The starting design is a 63-residue minibinder that lays the first of its three helices along its target, a VapC family toxin of a type II toxin-antitoxin system from a Candidatus Competibacteraceae bacterium.

Target sequence: MTVLDSSAVLAWLLEEPGHKRVDAVLEKSLISTVNWSEVLQKVHPYQPDLAAFTARFSAIGLHIIPFSIDQAEQAATLYPQTKAAGLSLGDRACLALALTSQSMVLTADRAWRRIDVGVSIGLIQ

Starting binder sequence: MTEEEEREEGRLLILFRLREALRRVGLGPGAEEEILRELFDPEEDEEIEEYLRRREERERRRR

Predicted structure:
């Protein structure tokens, strides 16, 4: 399984470089509700009906996973290892989902090259 | 291009991307056609086709 962060989904939506790598896995990928909220925030000016937008992604096969208490605890343990690379709370939520689901992450953010947290991390380009 | 025009182009690109992904997933024989109809209306399909015509025209002019 592959976990997507918000940058990967946005790259897919907007046909940014690397979008084909996301396209190849979209139908069987996971995303945290924290990162989904980031996607919705960015697309809201284009998509006034966010429930319909979400339903379309669910129908494609993207699994939108609630951010749990266990994931919050894991995200907190990732803070020392990710702070220097500038990763956000949302980025740590993505990594926590990847750890709990034993999945790799795809991201468009090259800052993730500098972290080592026991998660396989792929860059979409 | 105006801010409103950029927003409309982005909206149509997003709708196009979603439509194509849903078509790919849902086009087992007969199984998902009703779901696709529920997720898109005929007006959206027409808007997407017009967007695609404009996009193709831009590609030709760049050559």
């Amino acid at each position: 399984m592959t976990v997507l962060d918000s940058s990967a989904v946005l790259a897919w939506l907007l046909e940014e470089p690397g979008h084909k790598r996301v396209d190849a896995v979209l139908e069987k990928s996971l995303i945290s509700t924290v990162n989904w909220s980031e996607v919705l925030q960015k697309v809201h000016p284009y998509q006034p009906d966010l429930a319909a937008f979400t339903a379309r992604f669910s129908a494609i096969g993207l699994h939108i996973i609630p951010f749990s208490i266990d994931q919050a605890e894991q995200a907190a343990t990732l803070y020392p290892q990710t702070k220097a690379a500038g990763l956000s709370l949302g980025d740590r939520a993505c990594l926590a989902l990847a750890l709990t689901s034993q999945s790799m992450v795809l991201t468009a953010d090259r800052a993730w090259r500098r972290i080592d947290v026991g998660v396989s991390i792929g860059l979409i380009q | 291009m105006t801010e409103e025009e950029e927003r409309e182009e982005g909206r149509l690109l997003i709708l196009f991307r979603l439509r194509e992904a849903l078509r790919r997933v849902g086009l087992g024989p007969g199984a998902e056609e009703e779901i696709l109809r529920e997720l898109f209306d005929p007006e959206e399909d027409e808007e997407i086709e017009e967007y695609l015509r404009r996009r193709e025209e831009r590609e030709r002019r760049r050559r």

All structures and binding effects described here are computed, and only experiment could confirm them.

Early in the first helix, the binder's Arg7 and Arg11 rest against the target's Tyr46. The binder's Leu13, Ile14, Leu18, Ala21, Leu22 and Val25 follow a largely hydrophobic strip that includes the target's Trp12, Leu13, Leu14, Phe53, Phe57 and Ile60. Salt bridges join the binder's Arg17 and Arg55 to target Glu15, its Arg24 to target Asp23 and Glu27, and its Glu44 to target Arg56. Each round mutates the best binder so far, called the parent.

The first round makes Ile14Asp + Leu22Trp + Leu39Ala + Arg55His, and predicted affinity comes out far behind the parent's. No reliable bound arrangement emerges. Aspartate puts a charge where isoleucine met the target's Leu13, Leu14 and Tyr46, and tryptophan adds bulk beside its Arg56 and Ile60. Either could be costly, as could shortening the binder's Leu39 or removing the charge of its Arg55.

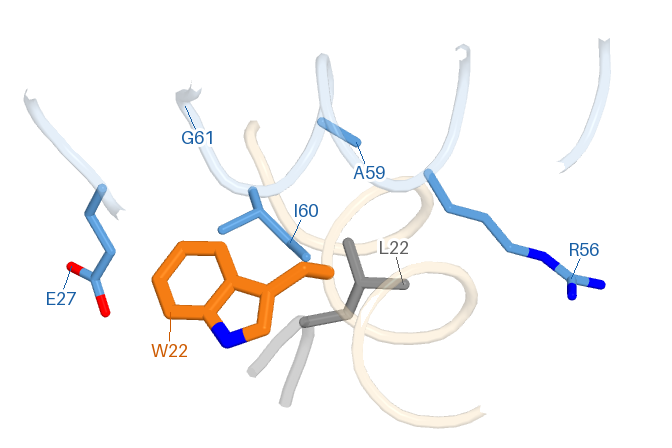
Leu22Trp overlaid on the parent's pose near target Arg56, Ala59 and Ile60, with the old side chain gray, the new one orange and target residues blue. These views use one predicted model apiece and draw its polar contacts as dashes; a bond that most other predictions lack is treated as absent in the text.

The binder carrying Glu9Asp + Gly10Ile is predicted to outperform the parent. Glycine only grazed the target's Tyr46, whereas isoleucine sits against it, although binder Leu18 loses contact with target Trp12. Position 9 has no lasting contact with either side chain, so covering the tyrosine ring is the likelier source of the gain. Both mutations are carried forward.

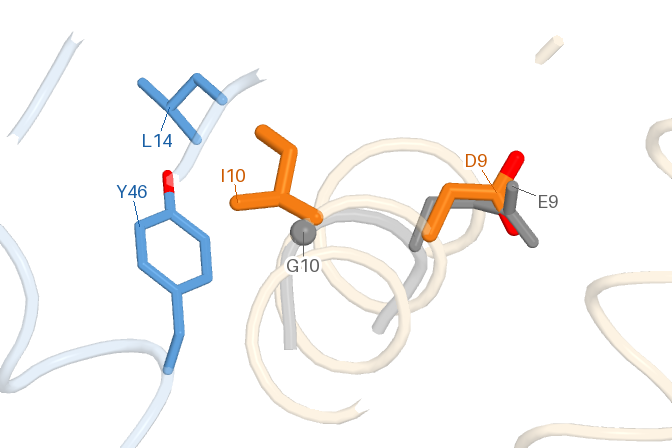
Gly10Ile and Glu9Asp, with target Leu14 and Tyr46.

With Leu13Lys + Phe16Ala + Leu18Gly + Glu44Tyr, predicted binding suffers greatly, and the model cannot place the binder with confidence. Glycine removes the side chain that lay against the target's Phe53 and Phe57 and may loosen the helix. Tyrosine also gives up the charge that paired with target Arg56, so several causes are plausible.

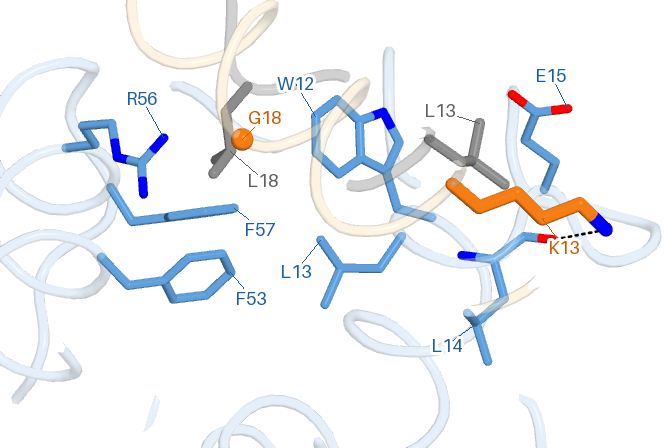
Leu13Lys and Leu18Gly, with target Leu14, Glu15, Phe53 and Phe57.

For modelled binding, Arg7Gln + Ile10Leu + Leu13Ile + Arg24Val is highly detrimental, leaving no dependable pose. Valine cannot reproduce the salt bridges from binder Arg24 to the target's Asp23 and Glu27. The other mutations reshape side chains beside target Tyr46 and Leu14, and may contribute too.

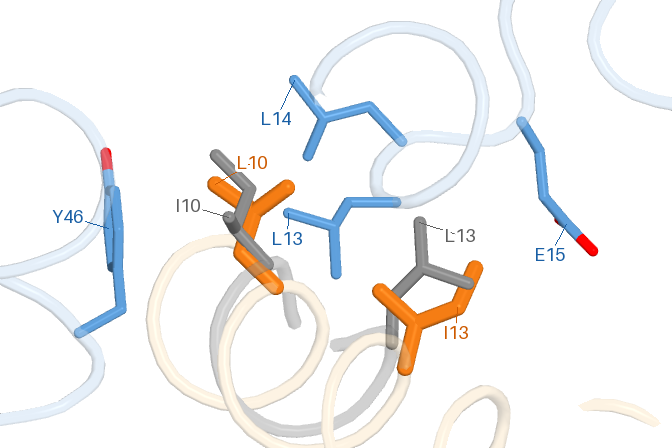
Leu13Ile and Ile10Leu, with target Leu13, Leu14, Glu15 and Tyr46.

The computed affinity of Ile10Gly + Arg17Lys + Ala21Val + Glu56Arg falls far below the parent's, and its placement is uncertain. The binder's Arg17 had hydrogen-bonded to target His19 and the Trp12 backbone while pairing with Glu15, a network that lysine's single amine is less suited to sustain. Valine may crowd the target's Trp12 and Ile60, and glycine surrenders the packing against its Tyr46.

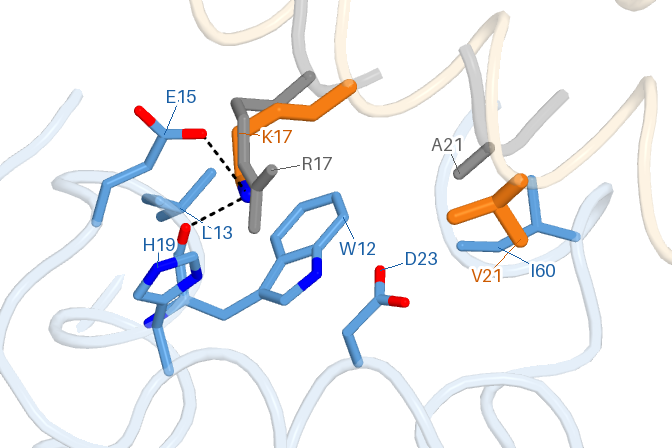
Arg17Lys and Ala21Val, with target Trp12, Glu15, His19 and Ile60.

A binder with Leu18Phe + Leu22Glu + Arg24Gln + Phe40Tyr is expected to underperform the parent. Phe18 keeps the leucine's contacts and reaches target Ile60, while Glu22 forms a salt bridge with target Arg56. However, Gln24 loses the bridges to target Asp23 and Glu27, Tyr40 makes no stable contact, and binder Arg19 approaches the like-charged Arg56. The binder's Arg11 and Ile14 also leave target Tyr46, and its Val25 leaves Ile60. These losses apparently outweigh the additions.

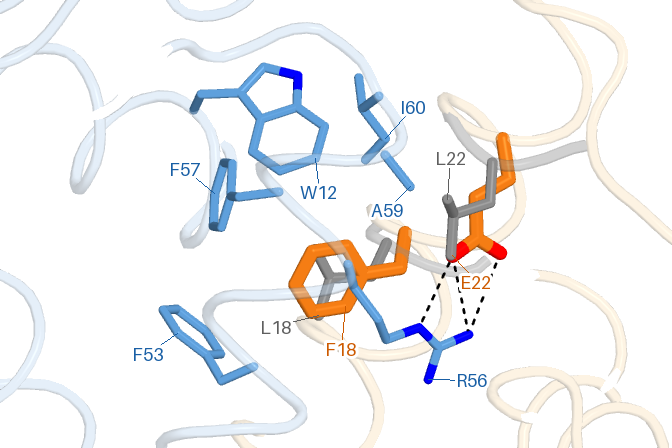
Leu18Phe and Leu22Glu, with target Phe53, Arg56, Phe57 and Ile60.

On introducing Ile10Glu + Ala21Gly, predicted binding deteriorates sharply, with no trustworthy pose. Glutamate sets a charge where isoleucine covered the target's Tyr46, and glycine removes the methyl group that met its Trp12 and Ile60. Lost nonpolar contact and a more flexible helix are both possible explanations.

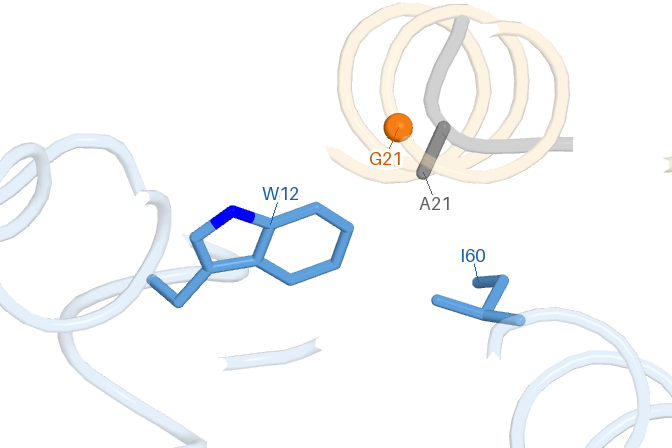
Ala21Gly overlaid on the parent's pose, with target Trp12 and Ile60.

Ile14Ala + Leu18Arg is strongly unfavorable to modelled binding, and the binder finds no settled position. Alanine is probably too short to span the target's Leu13, Tyr46 and Gln47. Arginine brings a positive charge to a site lined by target Phe53 and Phe57, next to the already positive Arg56.

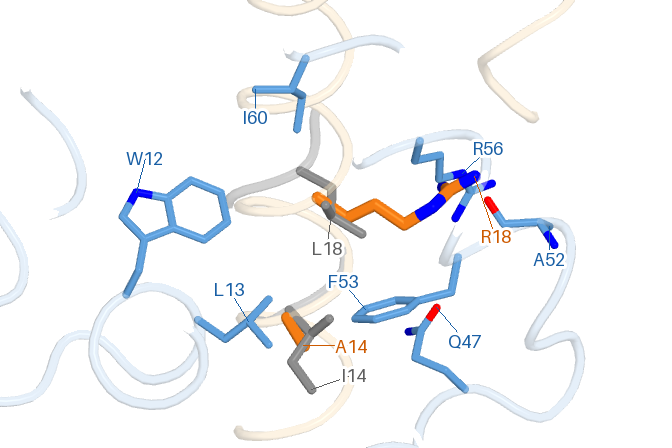
Leu18Arg and Ile14Ala overlaid on the parent's pose, with target Leu13, Gln47, Phe53 and Arg56.

The predicted affinity of Arg17Lys + Leu18Gln + Leu22Asn + Glu59Leu trails the parent's. Lys17 keeps the salt bridge to target Glu15 but loses the hydrogen bonds to Trp12 and His19. Gln18 and Asn22 hydrogen-bond to the backbone of target Phe53 and Arg56, respectively, while Leu59 stays clear of the interface. The new bonds may not repay the cost of taking polar groups out of water. Since this variant still docks, lysine at position 17 need not abolish the pose.

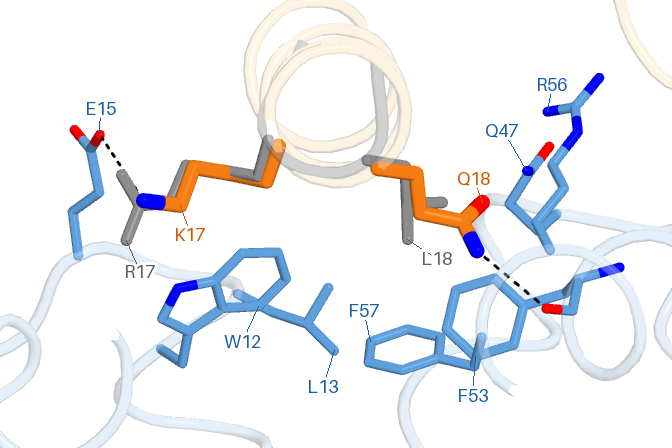
Arg17Lys and Leu18Gln, with target Trp12, Glu15, Phe53 and Phe57.

The binder bearing Ile14Ser + Arg55His is computed to bind far less well than the parent. Serine still touches the target's Leu13 but no longer reaches Tyr46 or Gln47, and histidine loses the salt bridge to its Glu15. New contacts from binder Leu18 to target Trp12 and from binder Leu39 to target Ala55 do not appear to compensate. The two mutations' shares of the loss cannot be separated.

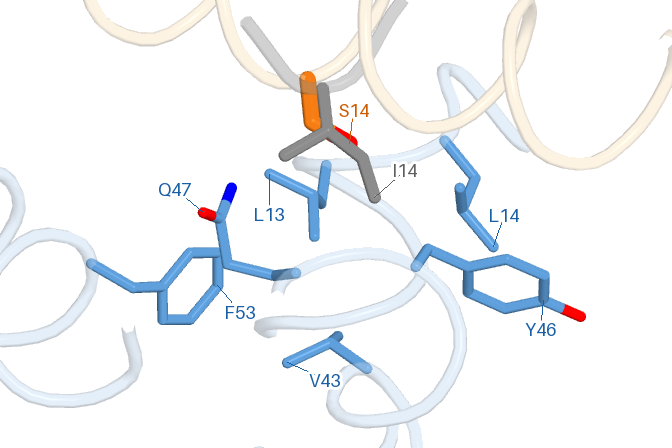
Ile14Ser, with target Leu13, Tyr46 and Gln47.

With Ile10Leu + Ile14Trp + Glu44Gln + Arg55His, expected binding drops steeply, and no convincing complex forms. Tryptophan may be too large for the space between the target's Leu13 and Tyr46, so hydrophobicity alone may not suffice there. The variant also gives up the charges that paired with target Arg56 and Glu15, which clouds that inference.

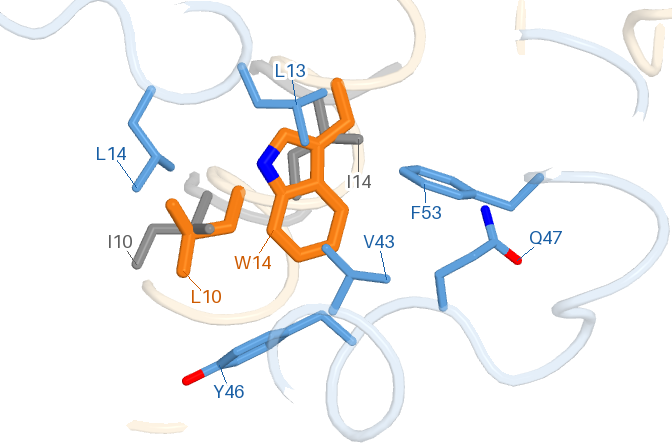
Ile14Trp and Ile10Leu, with target Leu13, Tyr46, Gln47 and Phe53.

For predicted binding, Arg7His + Leu22Ile + Pro29Leu + Ile35Met is highly beneficial. His7 stays against the target's Tyr46 and adds a hydrogen bond to the backbone of Pro45. Ile22 retains contact with target Arg56 and Ile60 but leaves Ala59, which Met35 now brushes. Binder Leu18 regains target Trp12, while binder Arg17 leaves target Leu13. Leu29 has no persistent contact, though replacing proline could steady the helix. The hydrogen bond is a plausible contributor, but no mutation is isolated, and all four pass into the new parent.

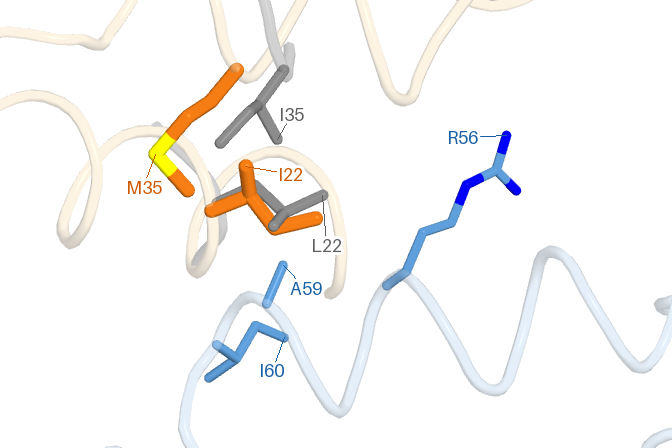
Leu22Ile and Ile35Met, with target Arg56, Ala59 and Ile60.

The modelled affinity of Arg17Gln + Leu18Arg + Ala21Leu + Glu44Gly lies far behind this parent's, and the pose is unresolved. Glutamine and glycine cannot form the salt bridges to target Glu15 and Arg56. Arginine again places a charge by the target's phenylalanines, and leucine may overfill the space by its Trp12 and Ile60.

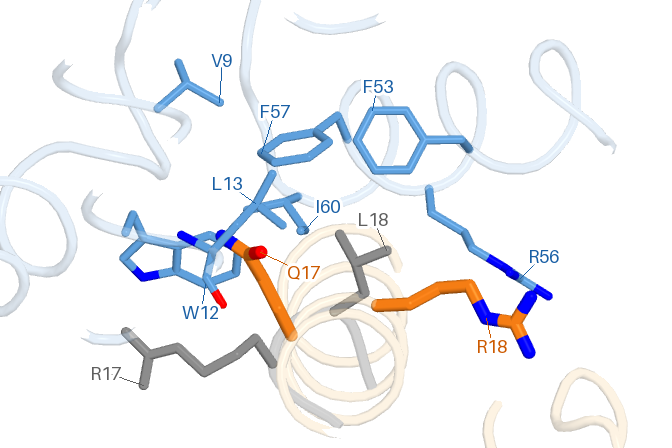
Leu18Arg and Arg17Gln overlaid on the parent's pose, with target Trp12, Phe53, Arg56 and Phe57.

The binder carrying Leu12Gly + Glu57Ala roughly matches the parent in predicted binding. Neither position engages the target before or after, which probably explains the tolerance. Among the shifts elsewhere, binder Arg11 trades packing against target Tyr46 for a hydrogen bond to its backbone. The parent is retained.

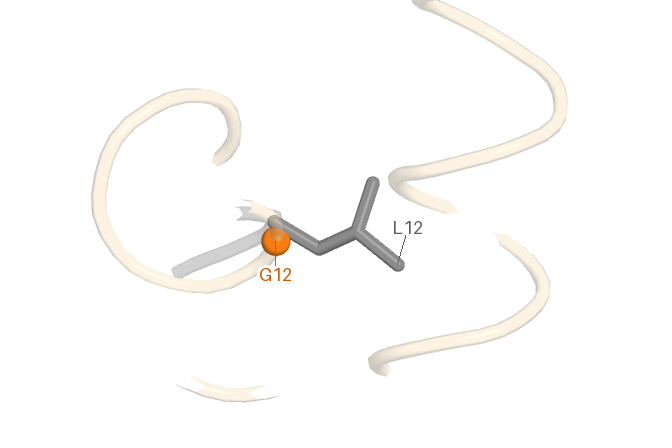
Leu12Gly, with no target residue near enough to be drawn.

On making His7Met + Arg17Leu + Ala21Val + Leu39Trp, computed binding suffers severely, without a credible pose. Methionine cannot supply histidine's hydrogen bond to target Pro45, and leucine has no polar group for target Glu15 or His19. Valine and tryptophan add bulk beside the target's Trp12 and Arg56, respectively, and may compound those losses.

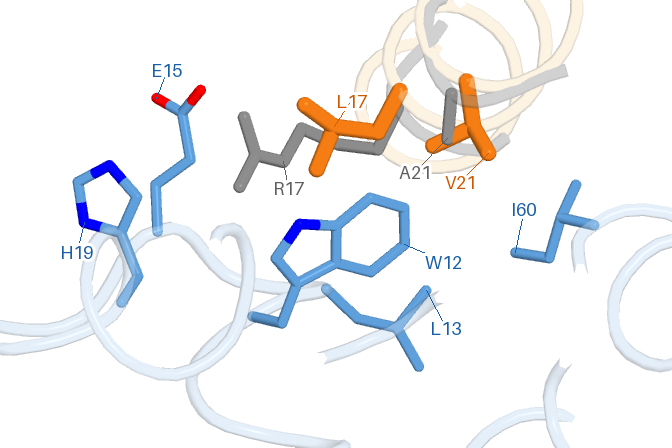
Arg17Leu and Ala21Val, with target Trp12, Glu15, His19 and Ile60.

As far as predicted binding goes, Thr2Ser + Phe16Trp is about neutral. Position 2 stays away from the target, and tryptophan, like phenylalanine, only skims its Glu15. The larger ring seems to find nothing more to cover, and neither mutation is kept.

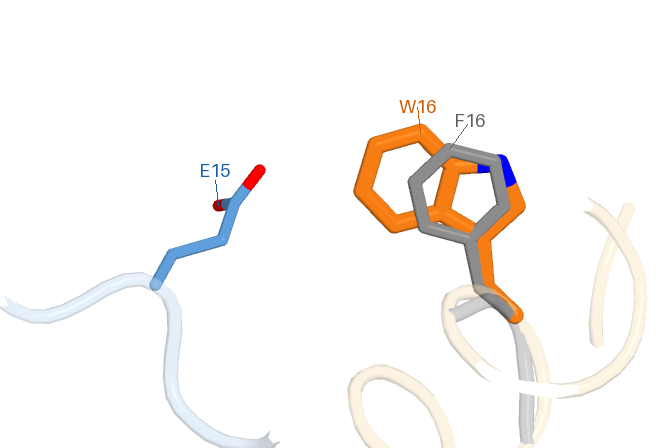
Phe16Trp, with target Glu15.

The expected affinity of His7Arg + Ile10Gly + Ile22Leu + Met35Ile comes out far below the parent's. These reversions remove the hydrogen bond to target Pro45 and the packing of position 10 against Tyr46, while Leu22 recovers target Ala59 and position 35 loses it. Only Asp9 and Leu29 now distinguish the binder from the start, suggesting that the earlier gains depend on some or all of the four reverted positions.

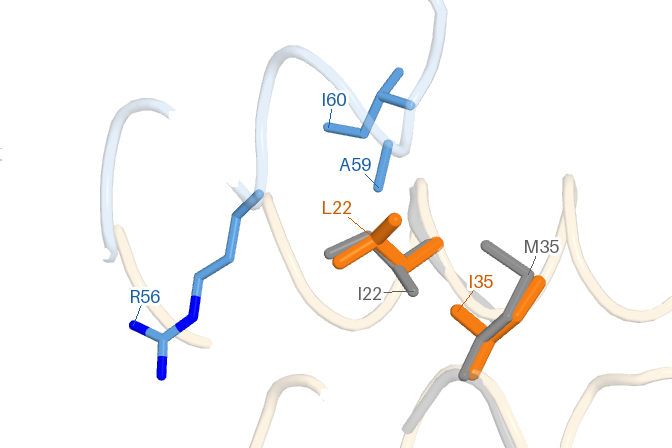
Ile22Leu and Met35Ile, with target Arg56, Ala59 and Ile60.

A binder with Leu18Asp + Glu44Tyr is predicted to fall far short of the parent. Asp18 hydrogen-bonds to target Gln47 and forms a salt bridge with Arg56, but abandons Trp12 and Phe57, while Tyr44 loses its own position's bridge to Arg56. Binder His7 shifts its hydrogen bond from target Pro45 to Tyr46, and binder Ile14 changes partners. Polar contacts again seem a poor exchange for leucine at this aromatic site.

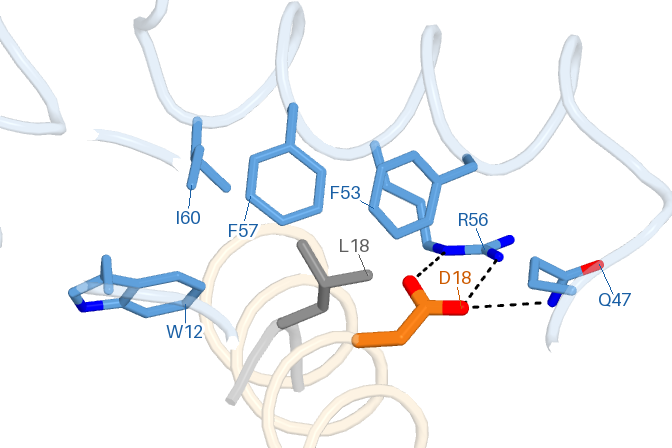
Leu18Asp, with target Trp12, Gln47, Phe53, Arg56 and Phe57.

The best design overall is that of the twelfth round, Arg7His + Glu9Asp + Gly10Ile + Leu22Ile + Pro29Leu + Ile35Met relative to the start. Its interface is modelled with confidence, and its predicted binding is far better than the starting design's.

Final binder sequence: MTEEEEHEDIRLLILFRLREAIRRVGLGLGAEEEMLRELFDPEEDEEIEEYLRRREERERRRR

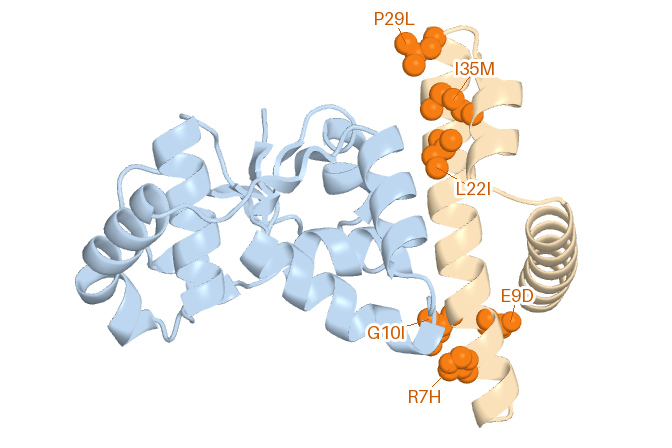
The final complex, with the target pale blue, the binder pale orange and side chains that differ from the start as orange spheres.

Because mutations were always combined, the preferences at single positions remain inferences. The predictions favor a helix with closely fitted hydrophobic side chains: Ile10 against the target's Tyr46, Ile14 between its Leu13, Tyr46 and Phe53, and Leu18 among its Trp12, Phe53 and Phe57. They favor a small alanine at binder position 21 and an aliphatic residue such as isoleucine at 22, both beside target Ile60.

Around this core, they favor polar groups matched to the target: binder His7 for the Pro45 backbone, Arg17 for Glu15, His19 and the Trp12 backbone, Arg24 for Asp23 and Glu27, Glu44 for Arg56, and Arg55 for Glu15. Binder positions 2, 12, 16 and 57 appear more forgiving. The predictions argue against removing the salt bridges, making position 14 or 21 much larger or smaller, and placing polar or charged residues at 14, 18 or 22, even where these would form new hydrogen bonds or ion pairs.